The target is a 4'-phosphopantetheinyl transferase superfamily protein from Larkinella: MSSWEKEPLIQIVSAPLGDRWSDQLCHSYLEQIPVSFHSKLNAYRHWADKQRSLIGRLLLAKILHRYHFPESTLEQVKIGRYGKPAIGPGFSFNIAHSFDRIVCVGSRIVDVGIDIEWIRPIDFSDFESVMSPAQWQHITHSPEPVTEFWRHWTVKEAIAKADGRGIGLPLATISIESTTATLDHQHWHVAKLDYWAGYCSYLATNRQIEPALIDVEEYHFG

The starting design is a minibinder of 94 residues: RRRRSERRRRLRREFREELEELYERVQEEGDNDEEVFEEFIREFVGIIRKYAEKFGENNLIMRRIGSFLDDSDLGNSLSGIAQLLERIIEFLKR

Predicted complex (target, then binder):
């Protein structure tokens, strides 16, 4: 048995929210997470918000372990210029969730972003500023407008996270073509993630990535 | 439709104003004591939750803020809270 596992180019990990944990189990998971995260986690009133956020941090810990970072690395997460958390130069990660699914992505070399959305009906008028007029025409004339909306939304959010500007990025400025997108005259690559039934999920990368170089692993906490 | 737009503009303004008030108090606080930090983080999370309920789960504003907060780390410092508040307030001004 090798004493050193090879690192994937991109690692994705996911977990369901699952049933509410007992207080004892929740406390034991909190002890695996640096105390610097505990105040935010304990500020949630609803169990699902707390459990979801804690699972996100546990998933990040799994990625850091896969990339052979010391256990203390989770304590060294810093807030970058645009509010995106970072672990020194050269490691990119994102956490996303929707409904009952939490996902996390990481890479040493590739700039990555991930988003996941439970597919559901929405009122397009609530999202008017997210799409260009041409994109709205495409969405509303699609055979499945709700699905096409979530595809556009999810791709744009994944790119915004990979870019690092996140909430500061006007999403309408992102043009999308099949498996590529353009933001500020730069090309992004997008890959559909088909692992979670009922969800729309996309990975955004700053380089074209062969699917075989993306490792995906499922976890269950509880 | 016009009634919805007016309600959303009012809620957005109210939300921004509550966050700005919290931001000012965070900036005035010189003490980075753990107990003080815990009070501010509870208030911050409470404001976010309050307006998530008022806007609804499919609202654009709350979806963007939720996504931002999923990636964010507050650390154990008032400067972390201030940075998050600045970003959200700027977003709400647009």
């Amino acid at each position: 048995m090798s004493s050193w596992e090879k690192e994937p180019l991109i690692q994705i990990v996911s977990a369901p929210l699952g049933d509410r944990w007992s207080d004892q189990l929740c406390h034991s998971y909190l002890e695996q997470i640096p105390v610097s995260f505990h105040s935010k986690l304990n500020a949630y009133r609803h169990w699902a918000d707390k459990q979801r956020s804690l699972i996100g941090r546990l998933l990040l810990a799994k990625i850091l372990h896969r990339y052979h970072f010391p256990e203390s690395t989770l304590e060294q997460v810093k807030i970058g210029r645009y509010g995106k958390p970072a672990i020194g130069p050269g490691f990119s990660f994102n956490i996303a969730h929707s409904f009952d699914r939490i996902v996390c992505v990481g890479s040493r070399i590739v700039d990555v972003g991930i988003d996941i959305e439970w597919i559901r009906p929405i009122d397009f008028s609530d999202f008017e500023s997210v799409m260009s007029p041409a994109q709205w025409q495409h969405i509303t004339h699609s055979p499945e407008p709700v699905t096409e909306f979530w595809r556009h939304w999810t791709v744009k959010e994944a790119i915004a996270k990979a870019d690092g500007r996140g909430i500061g990025l006007p999403l309408a400025t992102i043009s999308i073509e099949s498996t590529t997108a353009t933001l500020d005259h730069q090309h992004w690559h997008v890959a559909k993630l088909d692992y979670w039934a009922g969800y729309c999920s996309y990975l955004a990368t700053n380089r074209q990535i062969e699917p075989a170089l993306i490792d995906v692993e499922e976890y269950h906490f509880g | 439709r016009r009634r919805r737009s007016e309600r959303r503009r009012r809620l957005r303004r109210e939300f921004r104003e509550e966050l700005e008030e919290l931001y000012e108090r965070v900036q005035e606080e010189g003490d980075n004591d753990e107990e003080v930090f815990e009070e501010f983080i509870r208030e911050f999370v409470g404001i976010i939750r309050k307006y998530a309920e008022k806007f609804g789960e499919n609202n654009l504003i709350m979806r963007r803020i939720g996504s931002f907060l999923d990636d964010s780390d507050l650390g154990n410092s008032l400067s972390g809270i201030a940075q998050l508040l600045e970003r959200i307030i700027e977003f709400l001004k647009r």

The site mixes charged and hydrophobic surfaces. Binder helix 2 lies along target Ser39, Lys40, Ala43 and Tyr44. Helix 3 runs past target Phe127, Trp153, Glu157 and His97, and both it and helix 4 rest against target Ile167. All structures here are computed, and every outcome is a prediction drawn from a modeled interface, with nothing measured. Each variant is made from the best binder so far, called the reference, and compared with it.

What happens when the binder changes Arg64 to Leu, Asp70 to Tyr and Gly75 to Lys?

Prediction: Predicted affinity decreases sharply. In the reference, Arg64 forms a salt bridge with target Glu157 and hydrogen bonds to the nearby target backbone, while Asp70 bonds to target His97. Leucine cannot supply arginine's polar contacts, which may contribute. However, the variant cannot be placed reliably on the target, and no single mutation can be blamed.

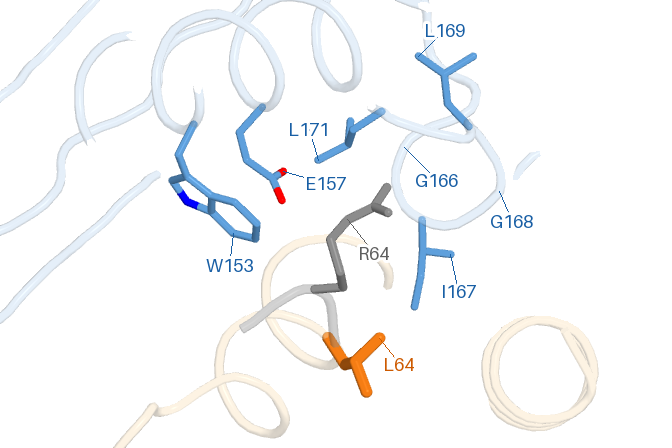
Arg64 to Leu near target Trp153, Glu157 and Ile167, with the variant laid onto the earlier pose, the old side chain gray, the new one orange and target residues blue. In every panel, a dashed line is a polar contact in that particular model; only those that persist from model to model count as bonds in the text.

How does the binder fare with Ile41 to Gln, Asn58 to Met and Asp70 to Trp?

Prediction: The combination is predicted to be very harmful. The mutations replace a hydrophobic side chain against target Ser39 and Lys40, along with the hydrogen-bond partners of target Arg120 and His97. Again no dependable binding arrangement emerges. Both variants so far put an aromatic ring at binder position 70, which casts suspicion on that change without isolating it.

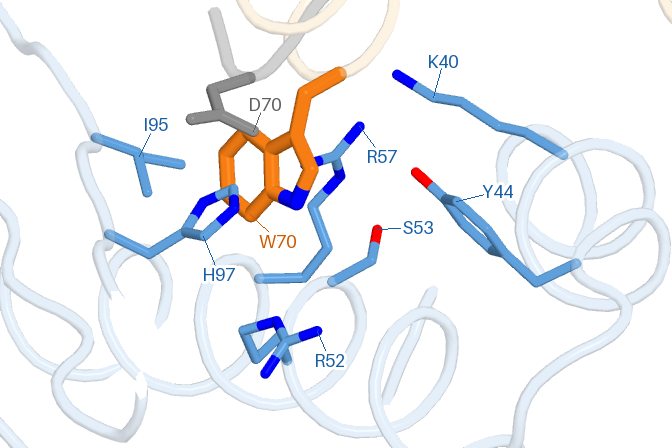
Asp70 to Trp among target Lys40, Tyr44, Ser53, Arg57 and His97.

What follows from Asn58 to Val, Ile65 to Val and Leu74 to Phe?

Prediction: There is a large decrease in predicted affinity. Val58 gives up the contacts with target Arg120 and Ile122, the shorter Val65 only grazes target Ile167, and Phe74 adds just a faint contact with target Ile79. Binder Asp71 also loses its hydrogen bonds to target Asn94 and Ile95, so the damage may be spread across the interface.

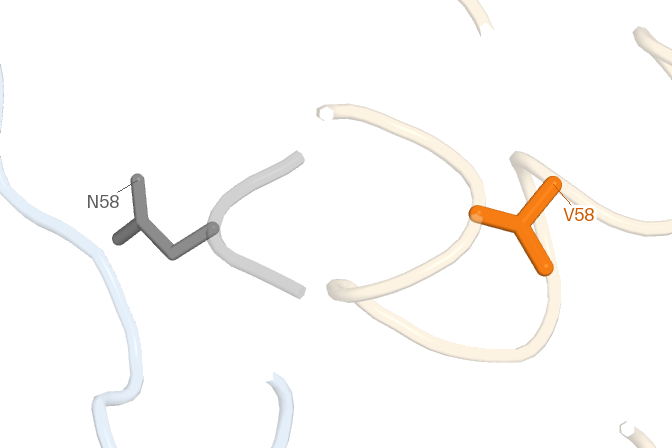
Asn58 to Val, with the old binder laid onto the new pose and no target residue close enough to draw.

Does changing Arg94 to Gln matter?

Prediction: It is predicted to be harmless, though it brings no gain. At the binder's C-terminus, arginine only brushes the target loop from Ile167 to Pro170, and glutamine brushes target Gly168. There seems to be little to lose.

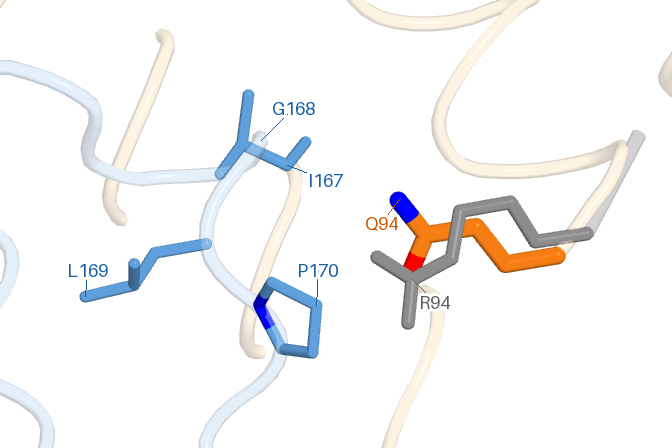
Arg94 to Gln beside target Ile167, Gly168, Leu169 and Pro170.

What is the effect of Val45 to Ile, Asp70 to Arg and Phe91 to Met?

Prediction: Predicted affinity decreases, and the starting design remains the reference. Ile45 still sits against target Ala43 and Tyr44, and Met91 against target Ile167. Arg70 keeps a hydrogen bond to target His97 but brings a positive charge close to target Lys161, while binder Asp71 loses its bond to the backbone of target Ile95. Repulsion is a plausible cause, although the other mutations may share responsibility.

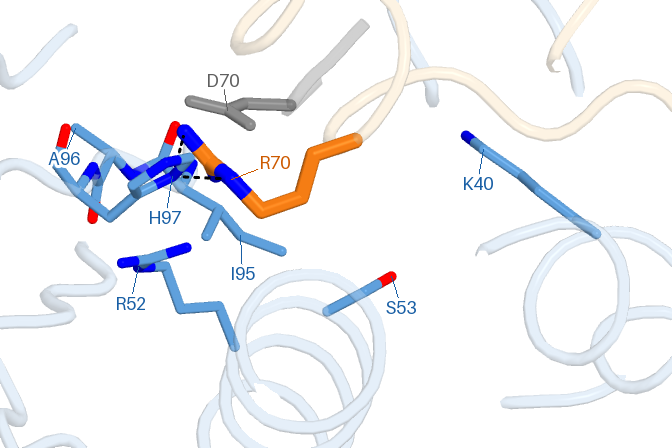
Asp70 to Arg near target Lys40, Ser53, Ala96 and His97.

What does Gly46 to Asp do?

Prediction: Predicted affinity increases, and this variant becomes the reference. Glycine at this helix 2 position has no lasting contact with the target, whereas aspartate reaches target Arg45 and forms a salt bridge. The gain probably comes from adding a complementary charge where no side chain has to be sacrificed.

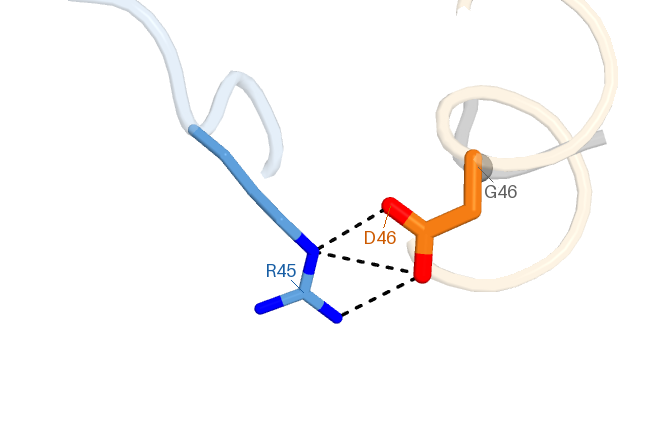
Gly46 to Asp beside target Arg45.

With Asp46 in place, how does Arg87 to Asp fare?

Prediction: This mutation is predicted to be harmful. From helix 4, Arg87 lies against target Tyr82 and hydrogen bonds to the backbone of target Tyr82 and Arg165. Aspartate makes only glancing contacts. It cannot donate those bonds, and its negative charge may be unwelcome near backbone carbonyl oxygens.

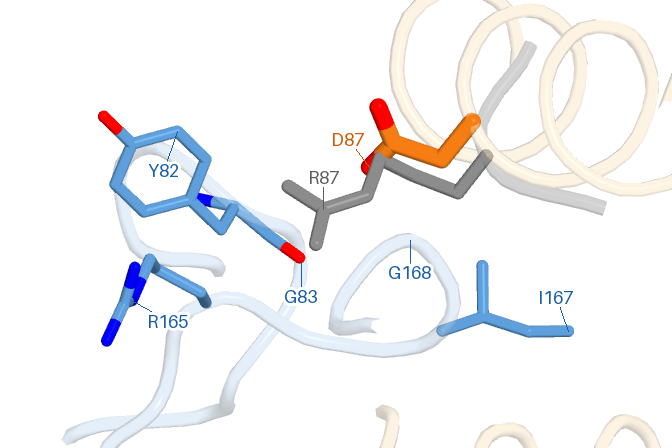
Arg87 to Asp near target Tyr82, Gly83, Arg165 and Ile167.

What comes of changing Arg64 to Met?

Prediction: Modeled affinity decreases. Arginine lies against target Trp153, Ile167 and Leu171, pairs with target Glu157 and bonds to the backbone of target Gly166 and Leu169. Methionine loses the polar contacts and scarcely reaches the hydrophobic ones. This single mutation suggests that the pocket needs arginine's combination of length and a charged tip.

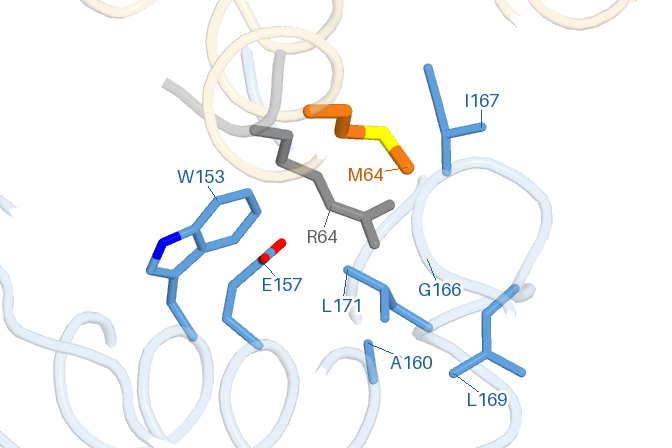
Arg64 to Met among target Trp153, Glu157, Ile167 and Leu171.

Does shortening Glu38 to Asp make a difference?

Prediction: Predicted affinity is about the same, so Glu38 stays. On helix 2, aspartate turns a faint contact with target Ser39 into a hydrogen bond. Such a bond may do little more than replace one with water.

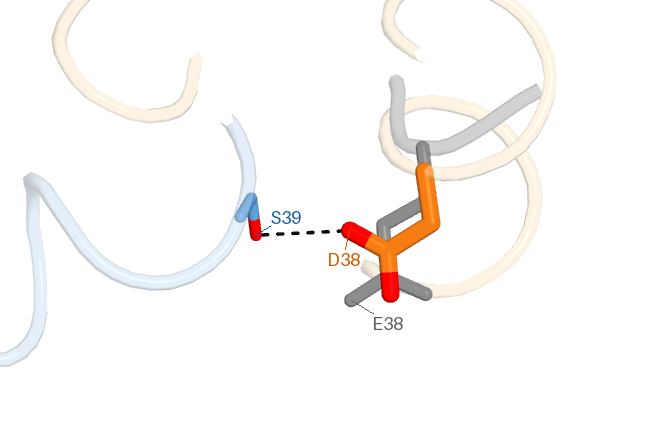
Glu38 to Asp beside target Ser39.

What about Gly75 to Asn?

Prediction: The change is predicted to be neutral and is not kept. In the loop after helix 3, either residue only skims target Ser36, so the added amide appears to find no useful partner.

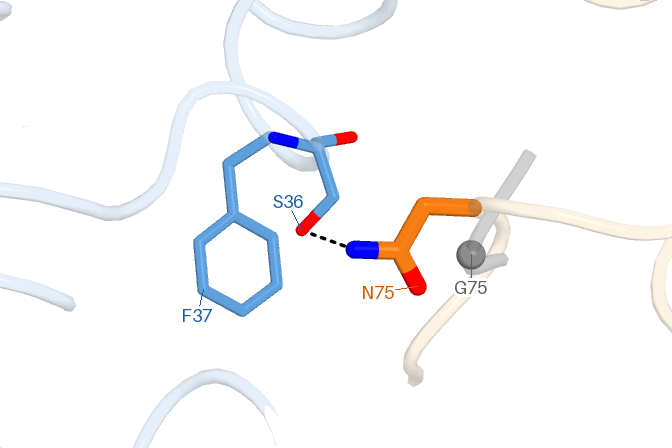
Gly75 to Asn near target Ser36 and Phe37.

How does the binder respond to Phe68 to Ala?

Prediction: The mutation is predicted to be helpful and joins Asp46 in the reference. Alanine keeps the contact with target Ile167 despite its size. Elsewhere on helix 3, binder Ile61 now meets target Phe127 and binder Leu69 meets target Tyr44, although some other contacts are lost. Removing the ring may let the helix settle more comfortably into the site.

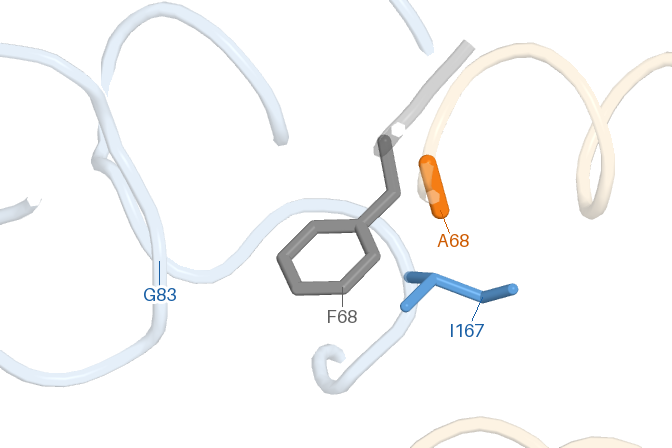
Phe68 to Ala near target Gly83 and Ile167.

What happens with Ile65 to Leu, Leu69 to Ala and Phe91 to Met?

Prediction: Predicted affinity decreases steeply. Leu65 makes only slight contact with target Ile167. Ala69 keeps its backbone hydrogen bond to target Lys40 but no longer reaches target Tyr44, while Met91 still rests on target Ile167. Looser hydrophobic packing along helix 3 is a reasonable explanation, but Met91 has now appeared in two losing variants and cannot be cleared.

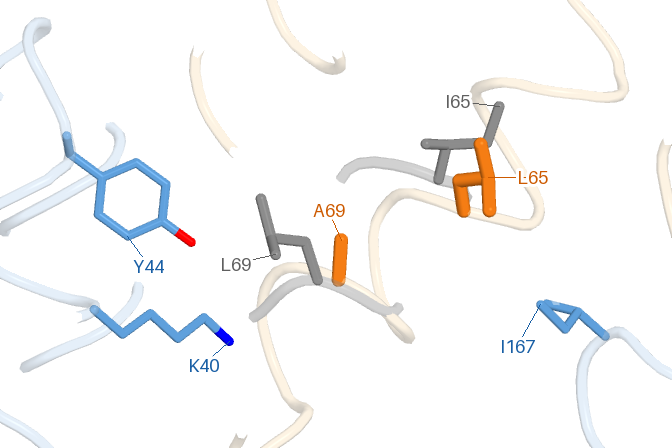
Leu69 to Ala and Ile65 to Leu with target Lys40, Tyr44 and Ile167.

What is the result of Leu60 to Phe?

Prediction: Expected affinity holds steady, and leucine is retained. Both side chains nestle against target Phe127 and Trp153. Phenylalanine trades contact with target Phe149 and Trp150 for target Val130, suggesting that this largely aromatic patch accepts either hydrophobic shape.

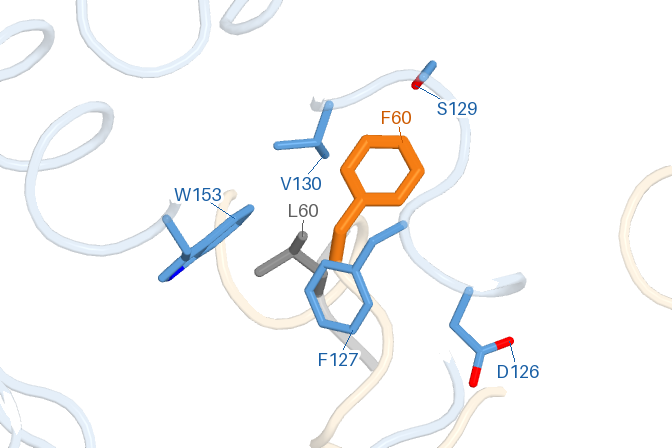
Leu60 to Phe near target Phe127, Val130 and Trp153, with the old binder laid onto the new pose.

How does Arg94 to Tyr compare with the reference?

Prediction: Predicted affinity hardly moves. In the current reference, Arg94 has hydrogen bonds with target Ser129 and Gly168 and leans on target Pro170. Tyrosine keeps only a light touch on target Ser129. Either these terminal contacts are worth little, or gains elsewhere, such as a salt bridge from binder Arg4 to target Asp123, offset them.

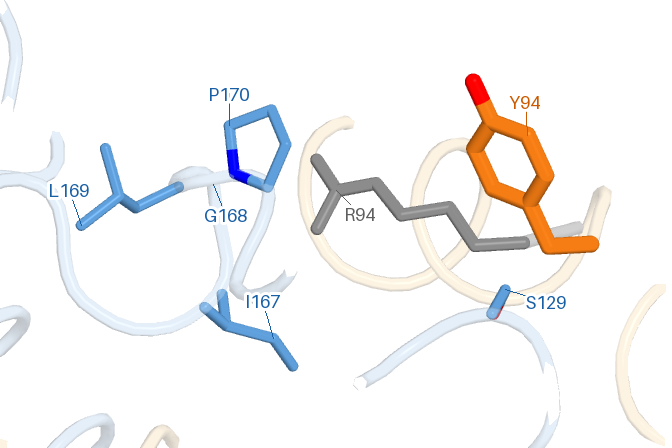
Arg94 to Tyr beside target Ser129, Gly168 and Pro170.

What does Arg87 to Ser do?

Prediction: It is predicted to be harmless, and the reference is unchanged. Serine loses the hydrogen bonds to the backbone of target Tyr82 and Arg165, just as aspartate does. The earlier penalty may therefore owe more to the negative charge than to the missing bonds, though the two variants come from different references.

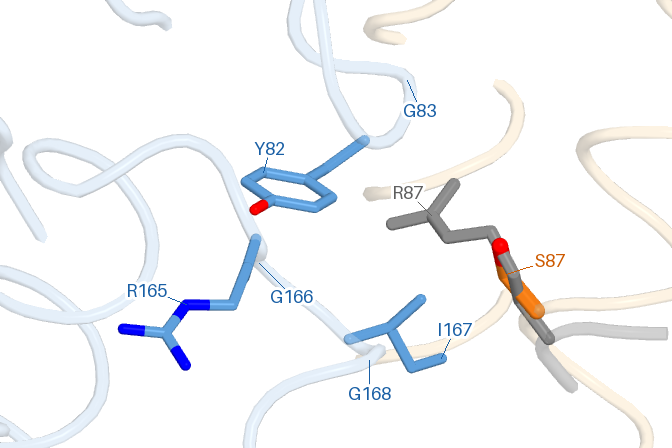
Arg87 to Ser near target Tyr82, Arg165 and Ile167.

What follows from Ser5 to Arg, Ser67 to Asp and Asp73 to Tyr?

Prediction: Predicted affinity increases, and all three mutations enter the reference. Where Asp73 rests only on target Phe37, Tyr73 also lies against target Val77, Lys78, Ile79 and Pro85. It hydrogen bonds to target Ser36, and its backbone bonds to that of target Gly83. Nearby, binder Asp70 exchanges its bond to target His97 for one to target Ser53 and a salt bridge with target Arg57. Arg5 hardly reaches the target, and Asp67 preserves serine's bond to target His97. The tyrosine looks like the main contributor, but it is not tested alone.

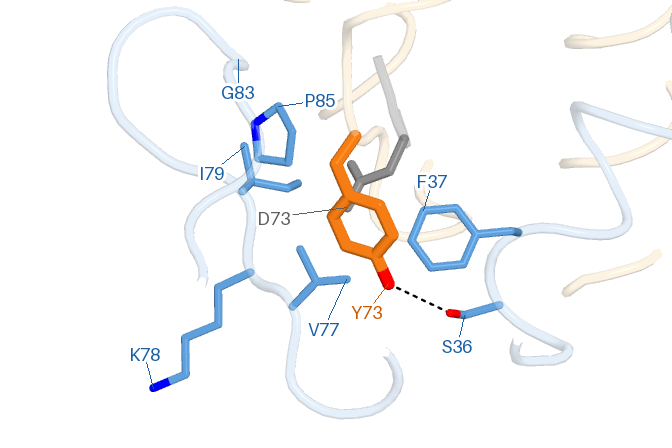
Asp73 to Tyr among target Ser36, Phe37, Val77, Ile79, Gly83 and Pro85.

Does Asp71 to Asn change anything?

Prediction: Computed affinity stays level, so Asp71 remains. Aspartate is only loosely engaged in this reference, whereas asparagine sits against target Ile95 and bonds to its backbone. Binder Tyr73 meanwhile loses its hydrogen bonds to target Ser36 and Gly83, so gains and losses may cancel.

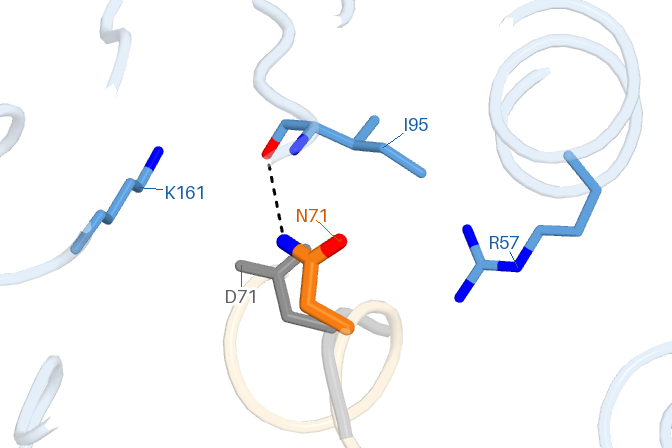
Asp71 to Asn near target Arg57, Ile95 and Lys161.

How does the binder fare with Phe44 to Leu, Arg63 to Lys and Gly66 to Phe?

Prediction: Together they are predicted to be neutral, and none is kept. Binder position 44 has no persistent target contact with either side chain. Lys63 preserves arginine's salt bridge to target Glu117 and its contacts with target His97 and Ser98. Phe66 adds packing against target Tyr44 and Asp49, and the contacts do not make clear why no gain follows.

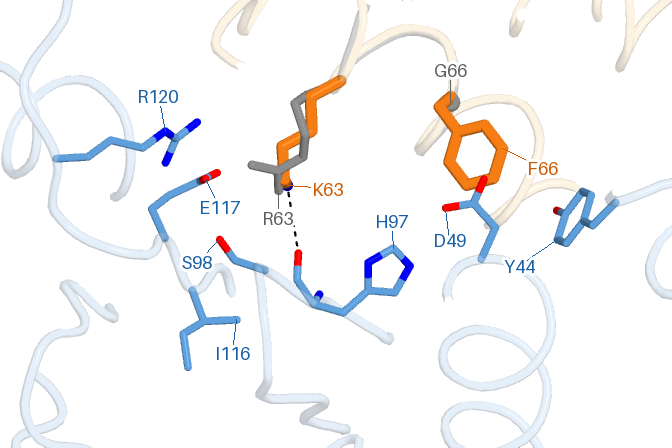
Arg63 to Lys and Gly66 to Phe with target Tyr44, Asp49, His97, Ser98 and Glu117.

The best design overall carries Ser5 to Arg, Gly46 to Asp, Ser67 to Asp, Phe68 to Ala and Asp73 to Tyr, and its predicted affinity is far higher than that of the start. Its sequence is: RRRRRERRRRLRREFREELEELYERVQEEGDNDEEVFEEFIREFVDIIRKYAEKFGENNLIMRRIGDALDDSYLGNSLSGIAQLLERIIEFLKR

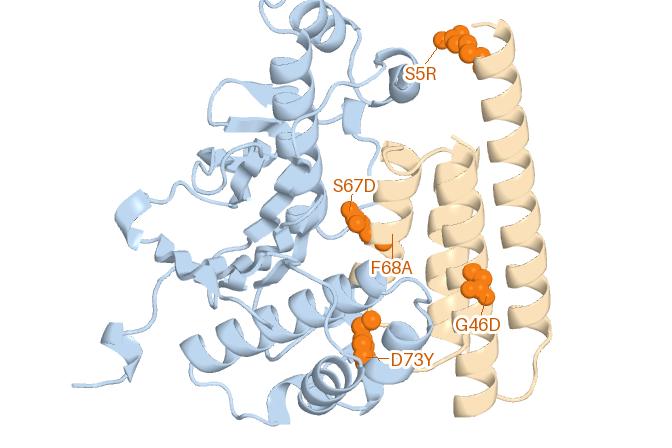
The whole final complex, with the target pale blue, the binder pale orange and the side chains that differ from the start as orange spheres.

The predictions favor a binder anchored by helix 3. That helix offers a hydrophobic side chain, Leu or Phe, at position 60 for target Phe127 and Trp153, a positive charge at 63 for target Glu117, and arginine at 64 for the pocket around target Glu157. At binder position 68, small alanine is preferred to phenylalanine, and on helix 2 an aspartate at 46 is favored opposite target Arg45.

Evidence from combined mutations is less certain. It supports binder Tyr73 in the patch around target Phe37 and Ile79, binder Ile65 and Phe91 against target Ile167, binder Leu69 near target Lys40 and Tyr44, and binder Asp70 near target Arg57. Binder positions 38, 71, 75 and 94 tolerate the single mutations tried, so an extra contact alone does not promise higher predicted affinity. The predictions argue against a hydrophobic replacement for binder Arg64 or an aspartate at 87 and, more tentatively, against an aromatic or positive side chain at 70 and looser packing at 65 and 69.